# Mutating a minibinder against a cyclic nucleotide-binding domain-containing protein

An exposed β-strand edge poses a twofold chemical problem. Its polar backbone needs hydrogen-bond partners to replace water, while the hydrophobic side chains around it need a close-fitting cover. The site here was such an edge, on a cyclic nucleotide-binding domain-containing protein from Lentisphaerota, and the binder was a 67-residue miniprotein.

Target sequence: MFDQDAYKIPKLKKEFLVQLNDGTKTLQKITFFLNEFSRYSADTQSILEYLNDSTIFIPAIQVQHDKKEYFMIINKNEICYIIEDSVHPIHDKNQKEAIFILSSGQKISGYAYKKTPKDQSRIIDYLTTDDQFIELAQDGKNFVYLNKNYILKVIP

Starting binder: SLIEFARTGTALILTLEEAKEYEEEKKAGNTEDVENDPTLTEKEKENLLQARKAAAELYAYWLYENQ

All structures and binding outcomes below were computed, and none was measured.

In the starting design, binder residues T10, L12 and L14 paired backbone to backbone with target N75, I73 and F71. The binder's fourth helix lay across target F57, P59 and F33 and reached toward K11 and K13. Each candidate carried one mutation and was compared with the current lead, the best design up to that point, beginning with the starting binder.

## L14->S

The predicted outcome for L14->S, relative to the starting design, was a large loss. On the binder's pairing strand, L14 had hydrogen-bonded to the backbone of target F71 and packed against I73. Serine kept the backbone bond but lost the packing. Binder T10 also lost touch with target L20 and N21, and binder L58 with target A60. Strand pairing alone apparently could not make up for a small polar side chain on this hydrophobic surface. L14 was retained.

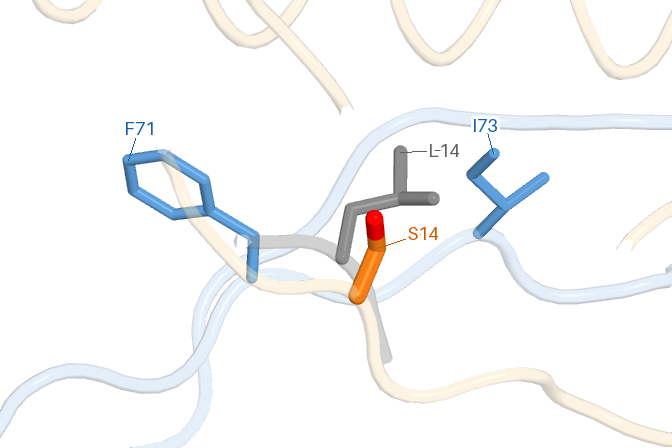
L14->S beside target F71 and I73, with the old side chain in gray, the new one in orange and target residues in blue. In every panel, a dashed line is a polar contact in that particular model; the text follows the consensus of the predictions, so the two can differ.

## E57->L

The E57->L variant was predicted to keep roughly the affinity of the current lead. Binder E57, in the fourth helix, only grazed target P59, and leucine did the same. With so little surface to bury, a hydrophobic side chain probably had nothing to offer over a charged one. The mutation was not kept.

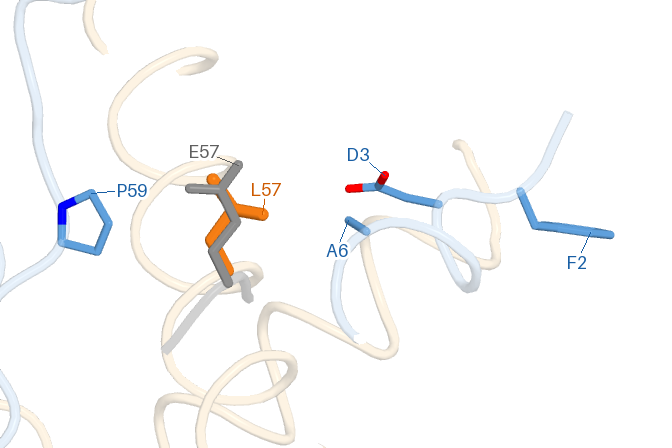
E57->L with target F2, D3, A6 and P59.

## N47->Q

Under N47->Q, the modelled interface became neither stronger nor weaker. Both amides rested against target F57 from the binder's fourth helix, so the extra methylene found no new partner. Elsewhere, binder A19 lost its contact with target F71 at no evident cost. N47 stayed.

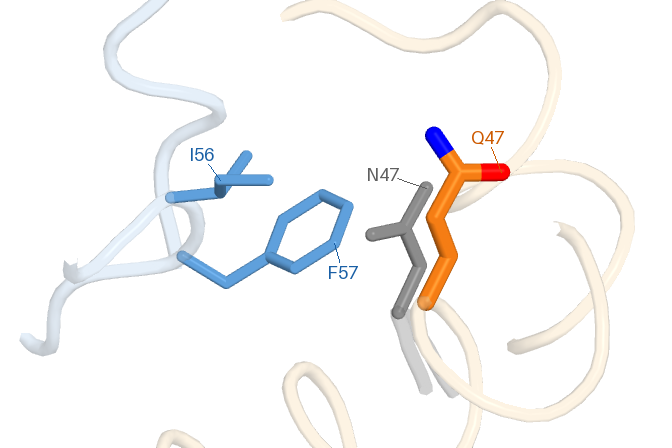
N47->Q with target I56 and F57.

## L12->Y

The L12->Y variant was predicted to bind more strongly than the current lead. Tyrosine made the same backbone pairing with target I73 as leucine had. The new contacts appeared further along the binder strand, where L14 now packed against target F71 and M72. The aromatic ring may have helped seat the strand, an indirect effect that the residue's own contacts did not explain. This candidate became the current lead.

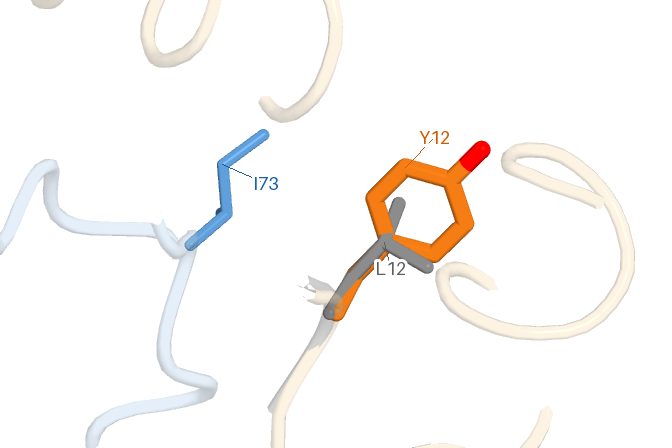
L12->Y beside target I73.

## G9->D

With G9->D, binding was expected to decrease. Binder G9, in the loop before the pairing strand, had made a backbone hydrogen bond to target N75. Aspartate lost it and only brushed N75 and E78, while binder F5 lost contact with target I74 and binder A60 with target Y7. The loop may have needed glycine's backbone freedom, and a carboxylate near target E78 could also have been unfavorable. Glycine was retained.

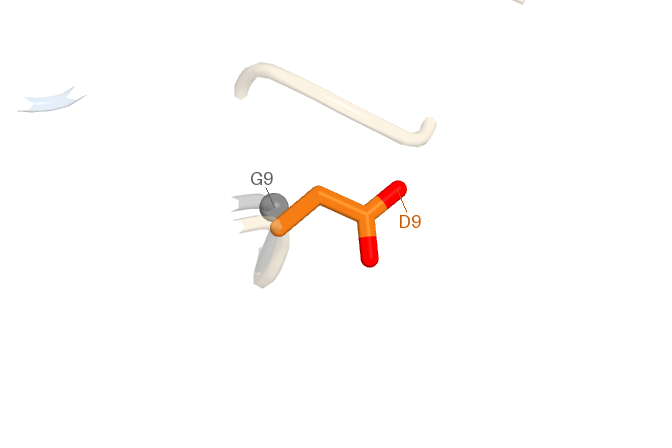
G9->D, with no target residue near enough to be drawn.

## A54->F

A54->F sharply diminished predicted affinity. From the fourth helix, binder A54 had fitted against target F57 and I73. Phenylalanine touched target T55, F57 and P59 but no longer reached I73. Binder L14 lost target M72, and binder Y61 shifted from target K11 and P59 toward K13 and I61. The ring was probably too large for the space and displaced the helix, so its new contacts came at the expense of the overall fit. The mutation was discarded.

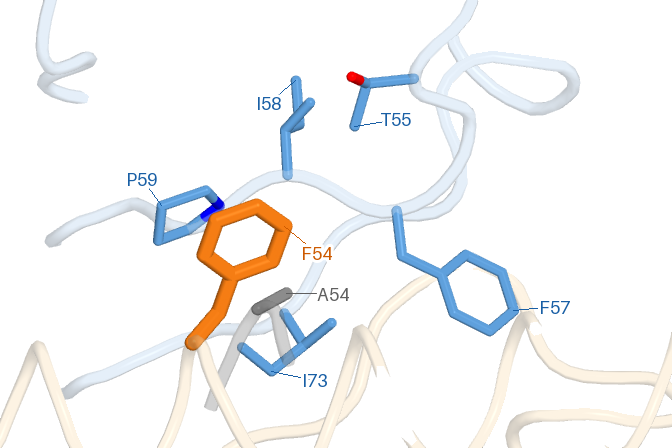
A54->F among target T55, F57, I58, P59 and I73.

## F5->I

For F5->I, the computed result was a loss against the current lead. Binder F5, in the first helix, had covered target F57, I73 and I74. Isoleucine did not reach I74, and binder Q50 lost its packing on target F57. New contacts from binder A54, A55 and Y64 did not compensate. This patch seemed to suit a broad, flat ring better than a shorter branched chain, and F5 stayed.

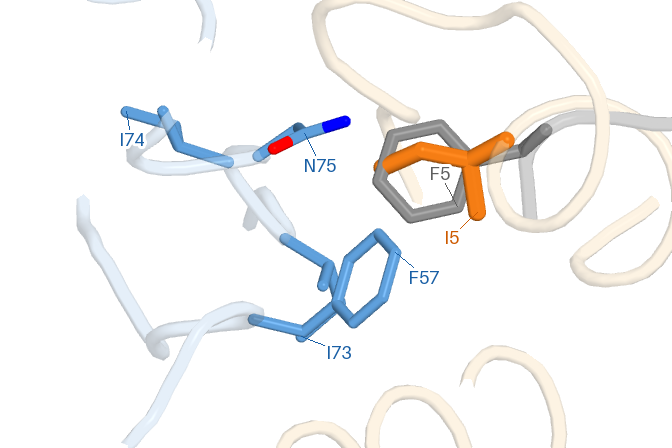
F5->I with target F57, I73, I74 and N75.

## Y64->N

The Y64->N variant was expected to hold about the same affinity as the current lead. Binder Y64, near the end of the fourth helix, had leaned on target P10, whereas asparagine made no lasting contact. Binder Q50 also stopped packing on target F57. The tolerance of these losses suggested that the ring at this peripheral position contributed little. The current lead was unchanged.

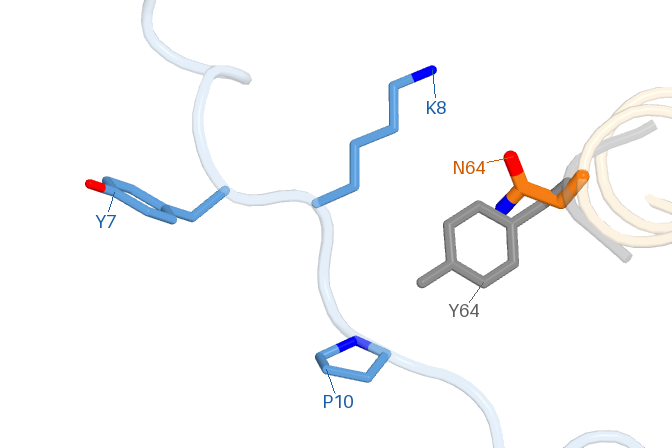
Y64->N near target Y7, K8 and P10.

## A60->K

Under A60->K, the predicted strength of the interface stayed about level. Binder A60, in the fourth helix, had touched target Y7. Lysine found no stable partner, although binder Y64 gained a contact with target K8. The long charged side chain could probably escape into solvent at this rim position. The mutation was not carried forward.

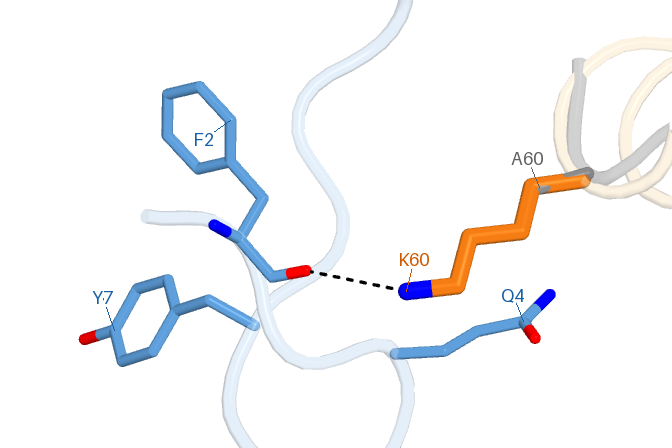
A60->K near target F2, Q4 and Y7.

## I13->Q

In the model, the I13->Q variant bound more strongly than the current lead. On the binder strand, I13 had packed against target Y70 and M72. Glutamine kept that packing and added a hydrogen bond to target Q64. Binder Y12 gained packing on target I73 and binder A54 on I58, while the rim contacts of binder A60 and Y64 dropped away. The benefit could have come from the new bond or from the fit of a longer, unbranched chain, and this candidate could not separate the two. It became the current lead, carrying L12->Y/I13->Q.

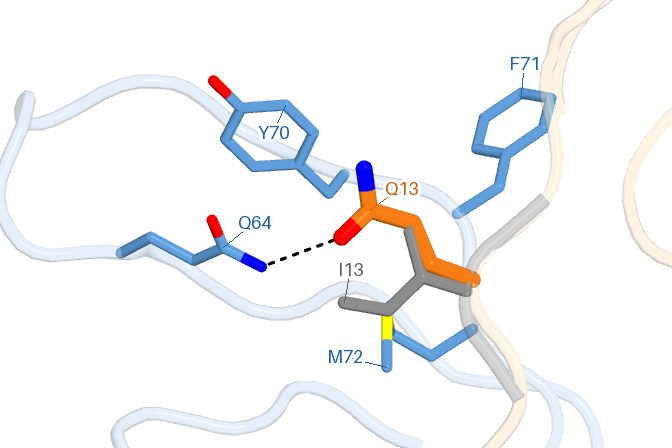
I13->Q with target Q64, Y70, F71 and M72.

## Y61->Q

Once Y61->Q was introduced, binding was expected to increase. Binder Y61, in the fourth helix, had contacted target I9, K11, F33 and P59. Glutamine kept only K11 and F33, but binder E57 now packed on target P59 and binder Y64 regained target P10. A slimmer, more flexible side chain may have let the helix settle against the target, even though the residue itself touched less. This candidate took over as the current lead, adding Y61->Q to the earlier pair.

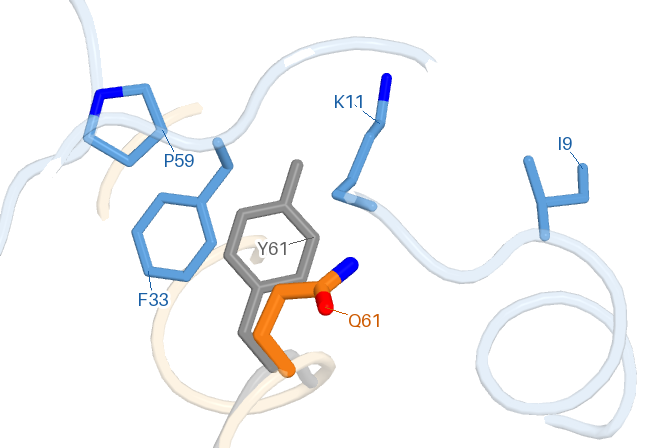
Y61->Q with target I9, K11, F33 and P59.

## E65->L

E65->L lowered predicted affinity. At the end of the fourth helix, binder E65 had both packed against target K13 and formed a salt bridge with it. Leucine preserved only the packing. Binder F5 gained target N75, but binder A19, Q50 and A54 lost interactions with target F71, F57 and P59, respectively. The charge pair likely helped anchor this end of the helix, and E65 was retained.

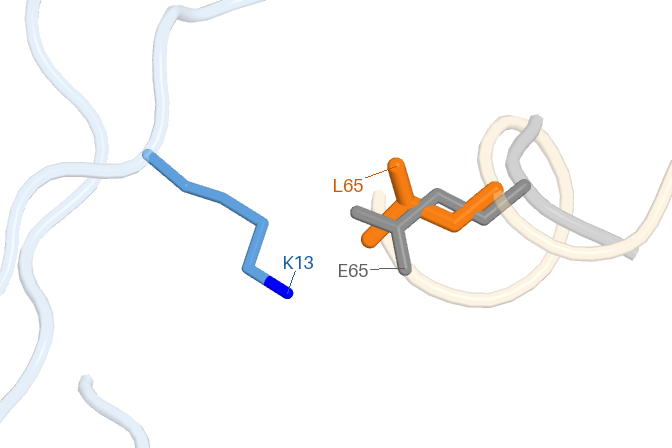
E65->L beside target K13.

## Q13->M

Against the current lead, the predicted outcome for Q13->M was a wash. Methionine on the binder strand packed against target Y70 and M72 as glutamine had, but without the hydrogen bond to target Q64. That bond therefore appeared dispensable. Both residues are long and unbranched, so shape was a plausible reason for the earlier gain over β-branched isoleucine. Q13 stayed.

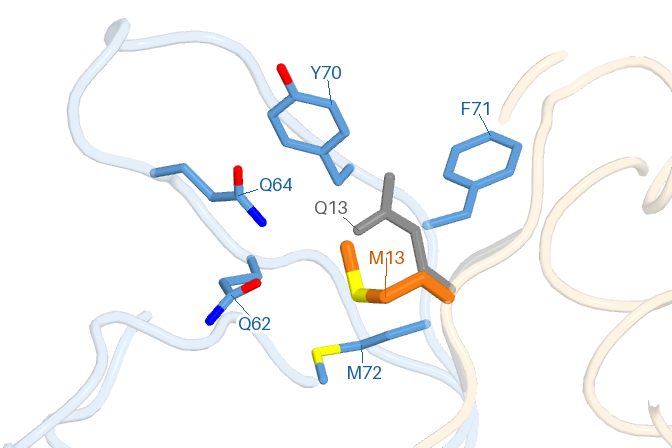
Q13->M with target Q62, Q64, Y70, F71 and M72.

## A11->Q

The A11->Q variant was predicted to match the current lead in affinity. Binder A11, at the start of the strand, had only skimmed target L20, M72, I73 and I74. Glutamine packed on M72, and binder F5 picked up target N75. There was apparently room for a larger residue, but the added contacts brought no clear benefit. Alanine was kept.

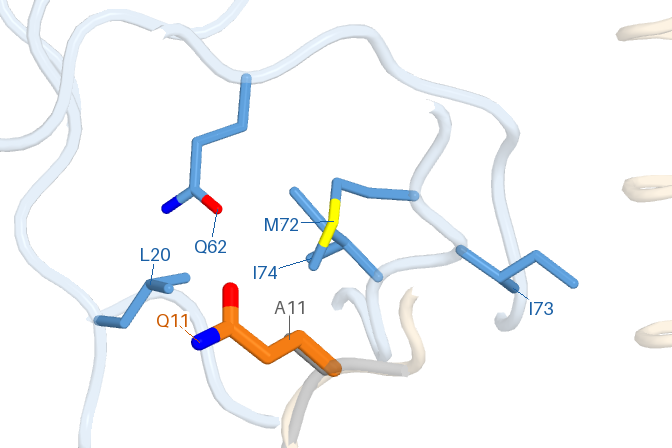
A11->Q with target L20, Q62, M72, I73 and I74.

## Y64->W

Under Y64->W, the computed interface was about as strong as before. In the current lead, binder Y64 touched target Y7 and P10, and tryptophan kept only P10. Together with the asparagine result, this suggested that the end of the helix was indifferent to side-chain size at this position. The mutation was not adopted.

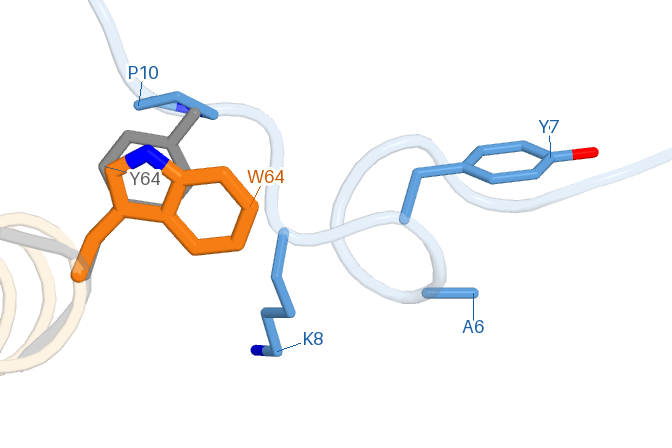
Y64->W near target A6, Y7, K8 and P10.

## Y12->F

The Y12->F variant appeared, by prediction, to bind about as strongly as the current lead. Both binder residues paired with the backbone of target I73 and packed against it. Since the hydroxyl could be removed without apparent cost, the earlier advantage over leucine most likely came from the aromatic ring. Y12 remained.

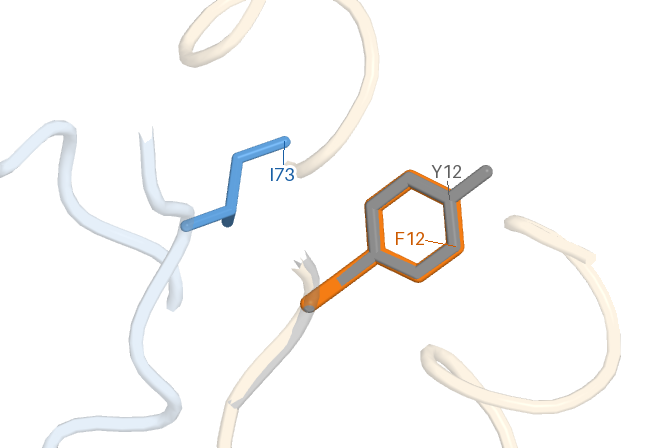
Y12->F beside target I73.

## The resulting design

The best design overall carried L12->Y/I13->Q/Y61->Q. It was predicted to bind far better than the starting binder, and its interface was modelled with confidence.

Final binder: SLIEFARTGTAYQLTLEEAKEYEEEKKAGNTEDVENDPTLTEKEKENLLQARKAAAELYAQWLYENQ

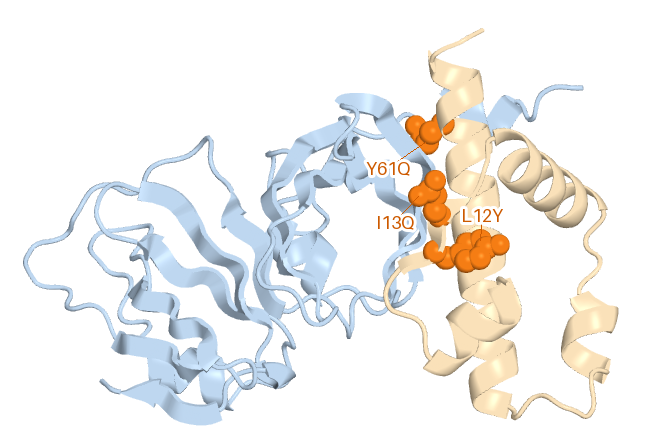
The whole final complex, with the target in pale blue, the binder in pale orange and the side chains that differ from the start as orange spheres.

## What this target wants from a binder

The predictions favored a binder strand paired with target F71, I73 and N75 and backed by well-fitted side chains. Along that strand, they favored an aromatic ring at binder position 12, a long unbranched residue such as glutamine or methionine at 13, and hydrophobic leucine at 14. Before the strand, they preferred glycine at 9 and phenylalanine at 5, the latter covering target F57, I73 and I74.

On the binder's fourth helix, the predictions favored a small residue at 54, glutamine over tyrosine at 61, and glutamate at 65 opposite target K13. Binder positions 11, 47, 57, 60 and 64 tolerated the substitutions tried, with no predicted gain.

The changes to avoid, by these predictions, were above all a small polar residue at binder position 14 and a bulky one at 54. Aspartate at 9, isoleucine at 5 and removal of the charge at 65 were also disfavored.